# An antibody Fv against a tail assembly chaperone

The binder covers a surface formed mainly by two helical stretches of a tail assembly chaperone, where hydrophobic side chains lie among charged ones. All structures and outcomes here are computed rather than measured, with each effect judged by comparing how predicted interfaces score.

Target sequence: MSKVKFSLDPKPTFIAPVPIPLHGGGSAEVKFTFKHMPKDDLDAFLKGVGELSDREAIMSVAAGWELDDAFNDENVQRLLQNYLGAGPTVVRVYMEQITQARLGN

Starting design: VH: EVQLVQSGAEVKKPGASVKVSCKASGYLFILFNMHWVRQAPGQGLEWIGYINTFFGTTTYRRKFQGRVTMTADTSTSTVYMELSSLRSEDTAVYYCARSNMFRPVLDYWGQGTLVTVSS VL: DVQVTQSPSSLSASVGDRVTITCRSSQSLLNDDGHNVLSWYLHKPGKAPQLLIYEASTRASGVPDRFSGSGSGTDFTLTISSLQPEDFATYYCQQSYDTLYTFGQGTKVEIK

Co-folded model of the target and the binder:
Amino acid sequence: MSKVKFSLDPKPTFIAPVPIPLHGGGSAEVKFTFKHMPKDDLDAFLKGVGELSDREAIMSVAAGWELDDAFNDENVQRLLQNYLGAGPTVVRVYMEQITQARLGN
Amino acid sequence: EVQLVQSGAEVKKPGASVKVSCKASGYLFILFNMHWVRQAPGQGLEWIGYINTFFGTTTYRRKFQGRVTMTADTSTSTVYMELSSLRSEDTAVYYCARSNMFRPVLDYWGQGTLVTVSS
Amino acid sequence: DVQVTQSPSSLSASVGDRVTITCRSSQSLLNDDGHNVLSWYLHKPGKAPQLLIYEASTRASGVPDRFSGSGSGTDFTLTISSLQPEDFATYYCQQSYDTLYTFGQGTKVEIK
């Protein structure tokens, strides 16, 4: 009989695809590496998010992406300058992923 | 540059419904609750309820339960409030207002929408 | 439900006057995190309400130093140290303990 594969200590990161909106419609899927947040850390993030720019919010919840460009403040800002829907989309995917993990998805 | 822009004034007859919109910009819409507050002529501010824009869950003041429906469209960053079975005492300016999910403070407000209910 | 009551309902004052407005809650507004969940707003006819003070004593961004809040538990005060022409308005306290929000009935500050 196989045991349930489950750990009380989840991995510190997880990968999820983010559908970045494109000019003229459609999207390009970009995989982001997101940070796991325990409930207390997520609550603190949400409490303080009103003081954050979209760039700062992304840097808080993500640790990387699959793009060849380095994941850093400069390149995240380039993404947001060129793709106005990117910020909300990245954050939405993060929230969907982390709340699903908490609900035992 | 947080902005909340509401739909225009409405004139309704008693018994009708009204649906007011509130379009948000300049912030991460799904990370904040949206409230509705009204002020009838000569009266103070009256809280109606709020919607959690991510989950779509709502909390309404008991007085409005059964007559109010709040919805959120995350693709357009827009919240709607529909009030049914209108009466003359529902004549008021209706405001949307944003709050942090953990700091229950109404920090940014829409310009207001006058709803007039008259026969 | 938590009720909040303001005093006075209205007052007349001149530019330069010190103004105090009180807000009393039917129960303590001190939450488990040690914050009093009581806010103050300014409202002028034809304009949206404006946040002045949150957590009883924290001034919102861009709010002049002449506005201050104090109090804890059930009794709270908004003070305007030197009333300016733009301060003639109606002021509201608002409690947000638990998931329900309640405004006081308002205090109208008028030109004497």

Numbering runs sequentially along each chain, without an antibody scheme. Binder residues are labelled heavy or light, and each round is built on, and compared with, the best design so far.

## The heavy CDR1 and CDR2 surface

Round 1 tests heavy L28K, which ranks far lower than the start. The leucine rests against target D54, P88 and V91, whereas the lysine variant cannot be placed reliably. A charge is probably unwelcome beside proline and valine, even with an aspartate nearby.

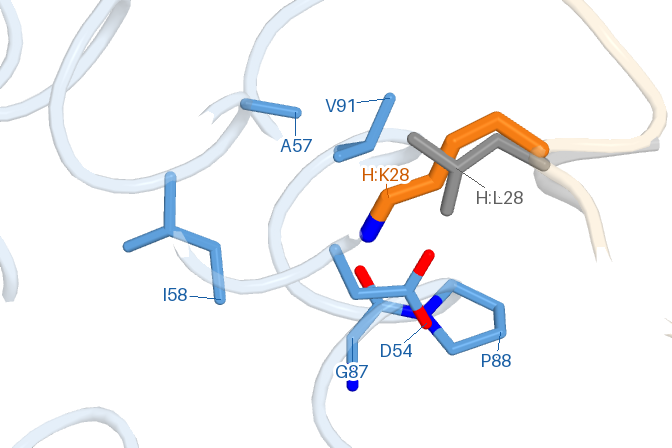
Heavy L28K overlaid on the earlier pose near target D54, P88 and V91, with the old side chain gray, the new one orange and target residues blue. Dashes in these pictures mark polar contacts in a single prediction; some don't hold up in repeat predictions, and the text doesn't count them.

Round 2 pairs heavy I30W with light D33Q and is predicted to weaken binding greatly. Heavy I30 lies against target R92 and M95, while light D33 has no stable partner. The variant's position is uncertain. Tryptophan may be too bulky here, but this round cannot separate the replacements.

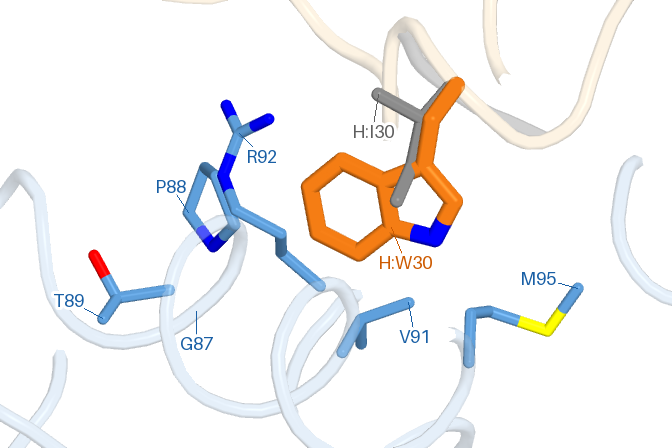
Heavy I30W overlaid on the earlier pose near target V91, R92 and M95.

In round 3, heavy F55Y is inferior by the score. The phenylalanine leans on target T99, and adding a hydroxyl leaves the complex without a dependable arrangement. The old contact does not explain why.

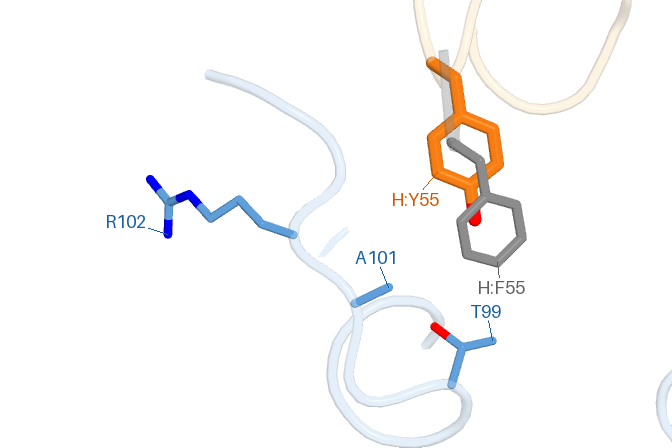
Heavy F55Y beside target T99, A101 and R102.

Heavy F54L, in round 4, ranks much lower. The ring spans target M95, E96 and T99, and with leucine the docking becomes uncertain. A smaller, branched side chain may be unable to cover this stretch of helix as a flat ring does.

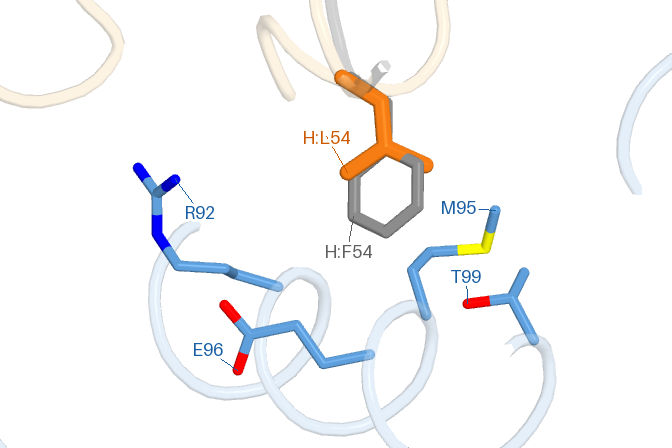
Heavy F54L overlaid on the earlier pose near target M95, E96 and T99.

Round 5 tries heavy L31F, and predicted binding weakens sharply. The leucine bridges the two helical stretches, touching target V49 on one and V91 and M95 on the other. No trustworthy pose emerges for phenylalanine, suggesting that shape matters here as well as hydrophobicity. The start remains the best design so far.

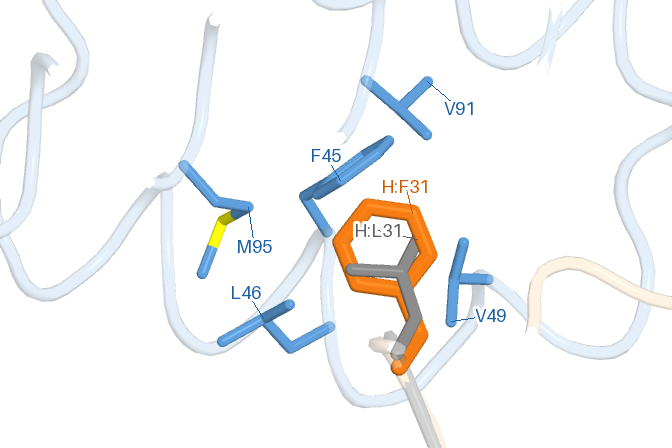
Heavy L31F among target F45, L46, V49, V91 and M95.

## Heavy CDR3 beside target L46 and K47

Round 6 makes heavy F102A, which ranks higher and is carried forward. Alanine touches the same target residues as the ring: D43, L46 and K47. Elsewhere, heavy R103 comes to rest on target K47, and heavy F54 loses target T99. The smaller side chain may let the loop settle more comfortably against the helix.

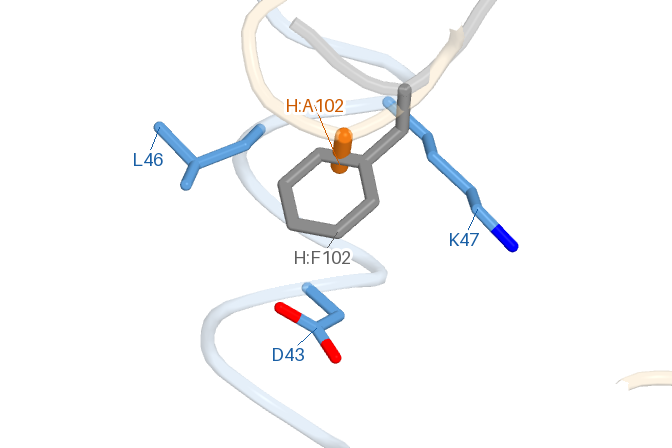
Heavy F102A beside target D43, L46 and K47.

## The hydrophobic patch and its rim

Round 7 combines heavy T53L and F55L, leaves the ranking essentially unchanged, and is not kept. Heavy position 53 makes no lasting contact with either side chain, and heavy position 55 gives up only a faint touch on target T99. Both appear peripheral in this design.

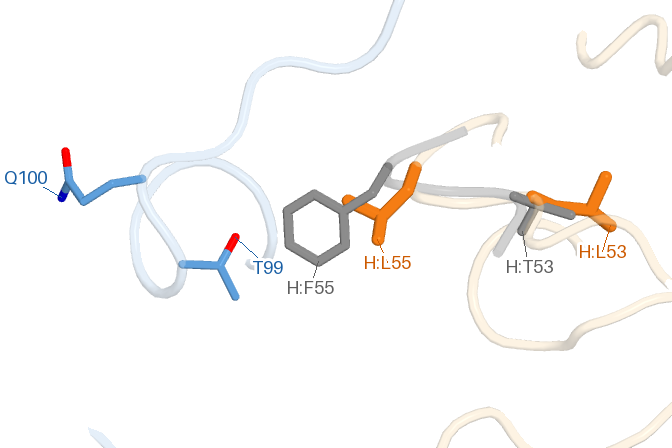
Heavy T53L and F55L near target T99 and Q100.

In round 8, heavy L28V with F55N is predicted to weaken binding. The shorter valine keeps target V91 but loses P88, and asparagine drops the glancing contact with target T99. The binder shifts: heavy I30 reaches target V91, heavy L31 reaches target F45, and heavy F54 gains a backbone hydrogen bond to target R92, but heavy N100 lets go of target K47. The gains apparently fail to offset the losses, and either replacement could be responsible.

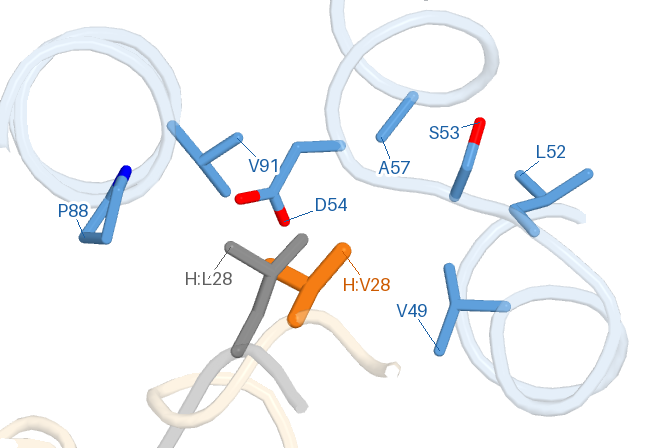
Heavy L28V near target D54, P88 and V91.

Round 9, heavy L28H with F55N, is far inferior by the score. Leucine's contacts with target P88 and V91, and phenylalanine's brush with target T99, give way to an unresolved placement. Since heavy F55N is shared with round 8, the steeper drop suggests that polar histidine suits this patch less than valine does.

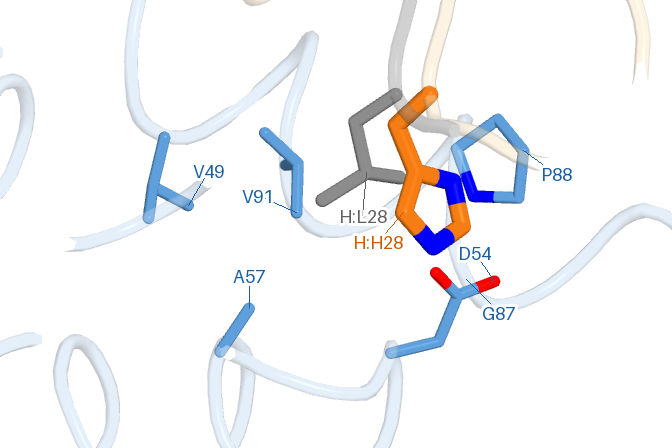
Heavy L28H overlaid on the earlier pose near target D54, P88 and V91.

Round 10 repeats heavy L31F, now with heavy A102 present, and it ranks lower. The ring retains target V49, V91 and M95 and adds F45 and L46, while heavy I30 gains target V91. However, heavy L28 loses target P88, heavy N100 loses target K47, and heavy R103 brings its positive charge close to that lysine. The larger residue seems to gain contacts at its neighbours' expense, and leucine stays.

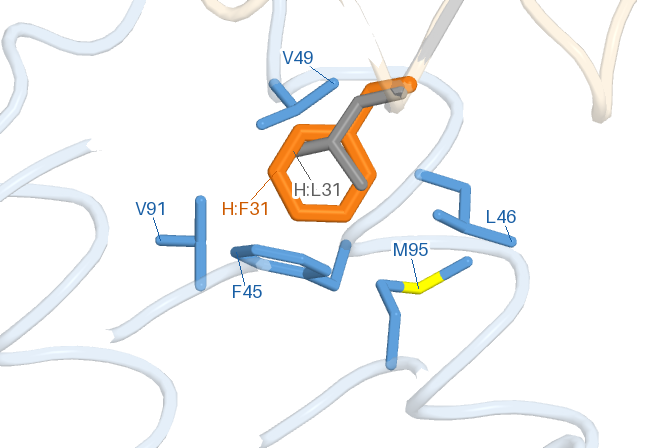
Heavy L31F with target F45, L46, V49, V91 and M95.

## The loops around target K47

Round 11 introduces light H35E, which is predicted to strengthen binding. Histidine only grazes target K47, whereas glutamate forms a salt bridge with it. Pairing opposite charges is the likely benefit, and the replacement is kept.

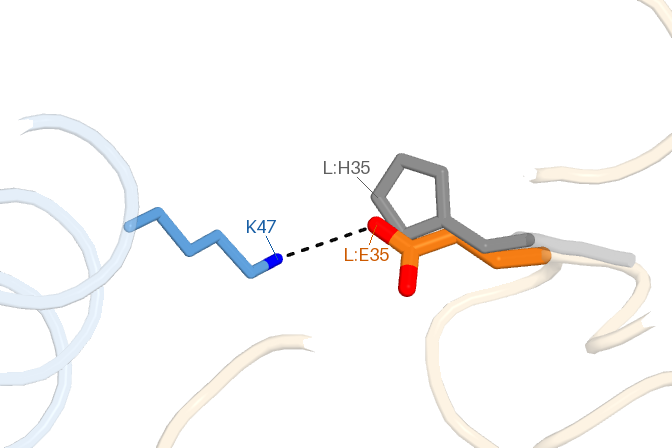
Light H35E beside target K47.

In round 12, heavy F55L with N100P is superior by the score, and both are carried forward. Heavy F55, by now resting on target A101, becomes a leucine that skims target A101 and L103. Proline gives up asparagine's hydrogen bonds to the backbone of target L46 and K47, lying loosely along those residues and target V49 and G50.

Packing grows elsewhere, with heavy L28 meeting target G87, heavy I30 meeting target V91 and heavy M101 meeting target L46. Proline may hold the loop in a useful shape, although neither replacement is tested alone.

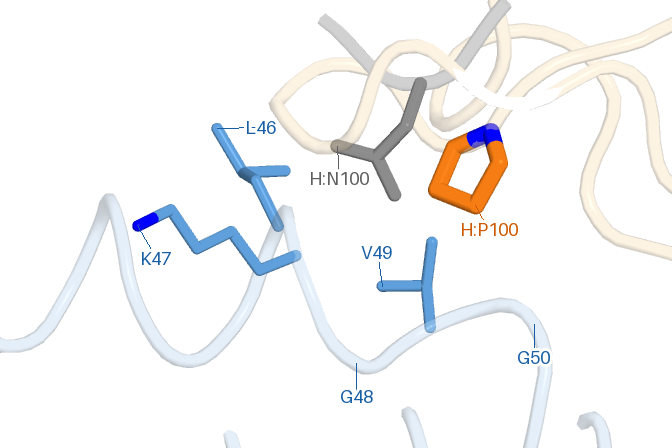
Heavy N100P beside target L46, K47, V49 and G50.

Light D33Q, alone in round 13, ranks about level with the best design so far, so aspartate stays. Its salt bridge to target K47, absent at the start, becomes a hydrogen bond from glutamine. A neutral partner may suffice while light E35 supplies a negative charge. This also hints that heavy I30W drives the loss in round 2, though the background differs.

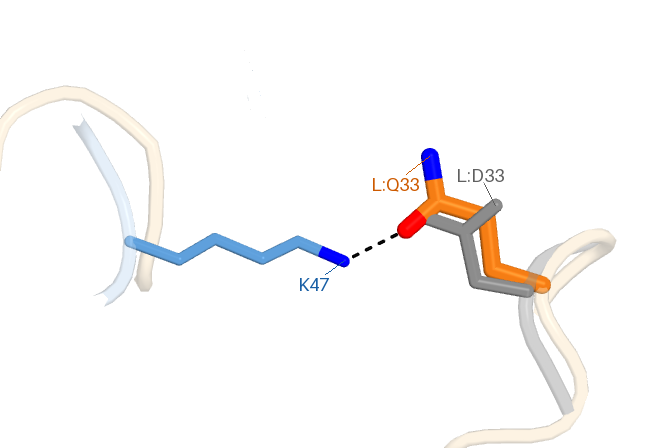
Light D33Q beside target K47.

Round 14 joins heavy R98I to A102G and ranks far lower. Isoleucine loses arginine's marginal contact with target G50. Glycine preserves the backbone hydrogen bond with target L46 but loses alanine's packing against target L46 and K47, and heavy M101 also leaves target L46. The missing methyl group, greater flexibility or a loss of loop support from arginine could each contribute.

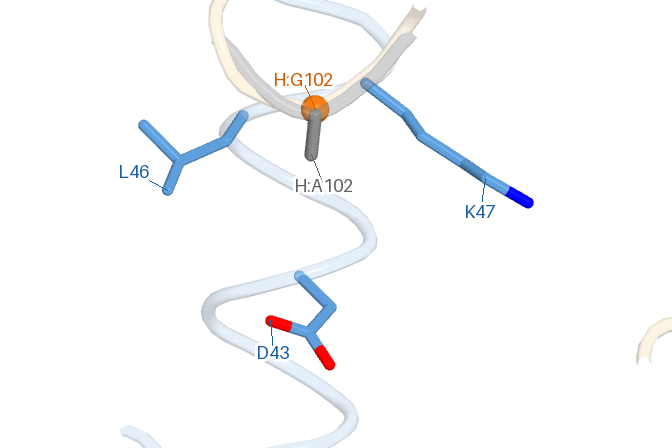
Heavy A102G near target D43, L46 and K47.

With heavy L31D and light E35N in round 15, predicted binding is much weaker. Beforehand, the leucine nestles among target F45, V49, V91 and M95, and the glutamate pairs with target K47. Afterwards, the complex cannot be modelled with confidence. Putting a charge in a hydrophobic site and removing a salt bridge are both plausible costs, with unknown shares.

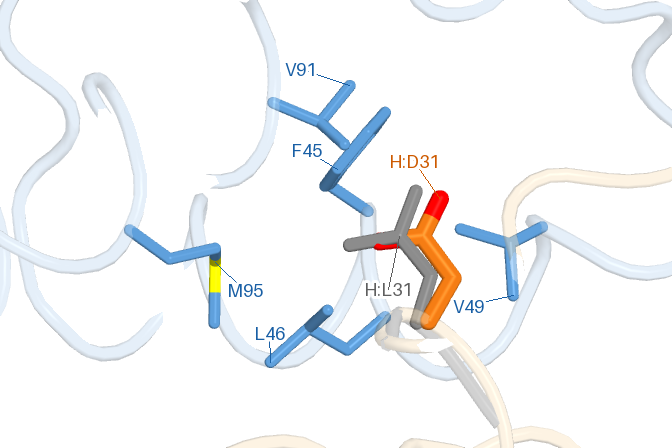
Heavy L31D overlaid on the earlier pose among target F45, V49, V91 and M95.

Round 16 tests heavy R103Q, which is inferior by the score. Glutamine still lies against target K47 but lacks arginine's hydrogen bond to its backbone. The salt bridge from light D33 also disappears, while heavy I30 gains target M95. Arginine probably helps organise the polar contacts around the lysine.

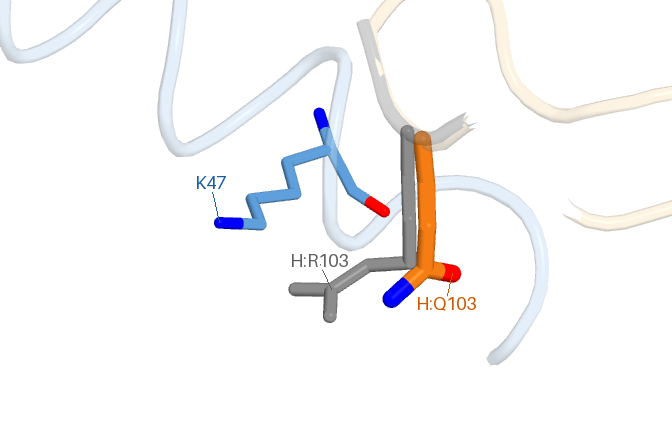
Heavy R103Q beside target K47.

## The whole interface

The best design overall comes from round 12. It carries heavy F55L, N100P and F102A with light H35E, ranks far higher than the start, and has a confidently predicted interface.

Final design: VH: EVQLVQSGAEVKKPGASVKVSCKASGYLFILFNMHWVRQAPGQGLEWIGYINTFLGTTTYRRKFQGRVTMTADTSTSTVYMELSSLRSEDTAVYYCARSPMARPVLDYWGQGTLVTVSS VL: DVQVTQSPSSLSASVGDRVTITCRSSQSLLNDDGENVLSWYLHKPGKAPQLLIYEASTRASGVPDRFSGSGSGTDFTLTISSLQPEDFATYYCQQSYDTLYTFGQGTKVEIK

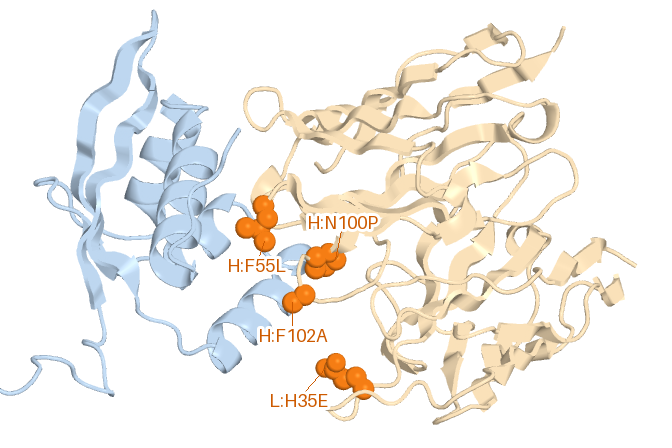
The final complex, with the target pale blue, the binder pale orange and side chains that differ from the start as orange spheres.

The predictions favor a binder that fits the hydrophobic patch around target V49, V91 and M95 while surrounding target K47 with polar partners. On the patch, they prefer medium aliphatic side chains at heavy L28 and L31, probably also at heavy I30, and an aromatic ring at heavy F54. Heavy F32 covers target V49 and G50, and heavy T74 hydrogen-bonds to target R92, but neither is varied.

Around target L46 and K47, they favor a small alanine at heavy 102, arginine at heavy 103 and glutamate at light 35, with either aspartate or glutamine at light 33. Proline at heavy 100 and leucine at heavy 55 are supported as a pair.

The changes to avoid, by these predictions, are charged or polar residues on the hydrophobic patch, phenylalanine at heavy 31 or 102, tyrosine at heavy 55, and glycine at heavy 102 combined with isoleucine at heavy 98.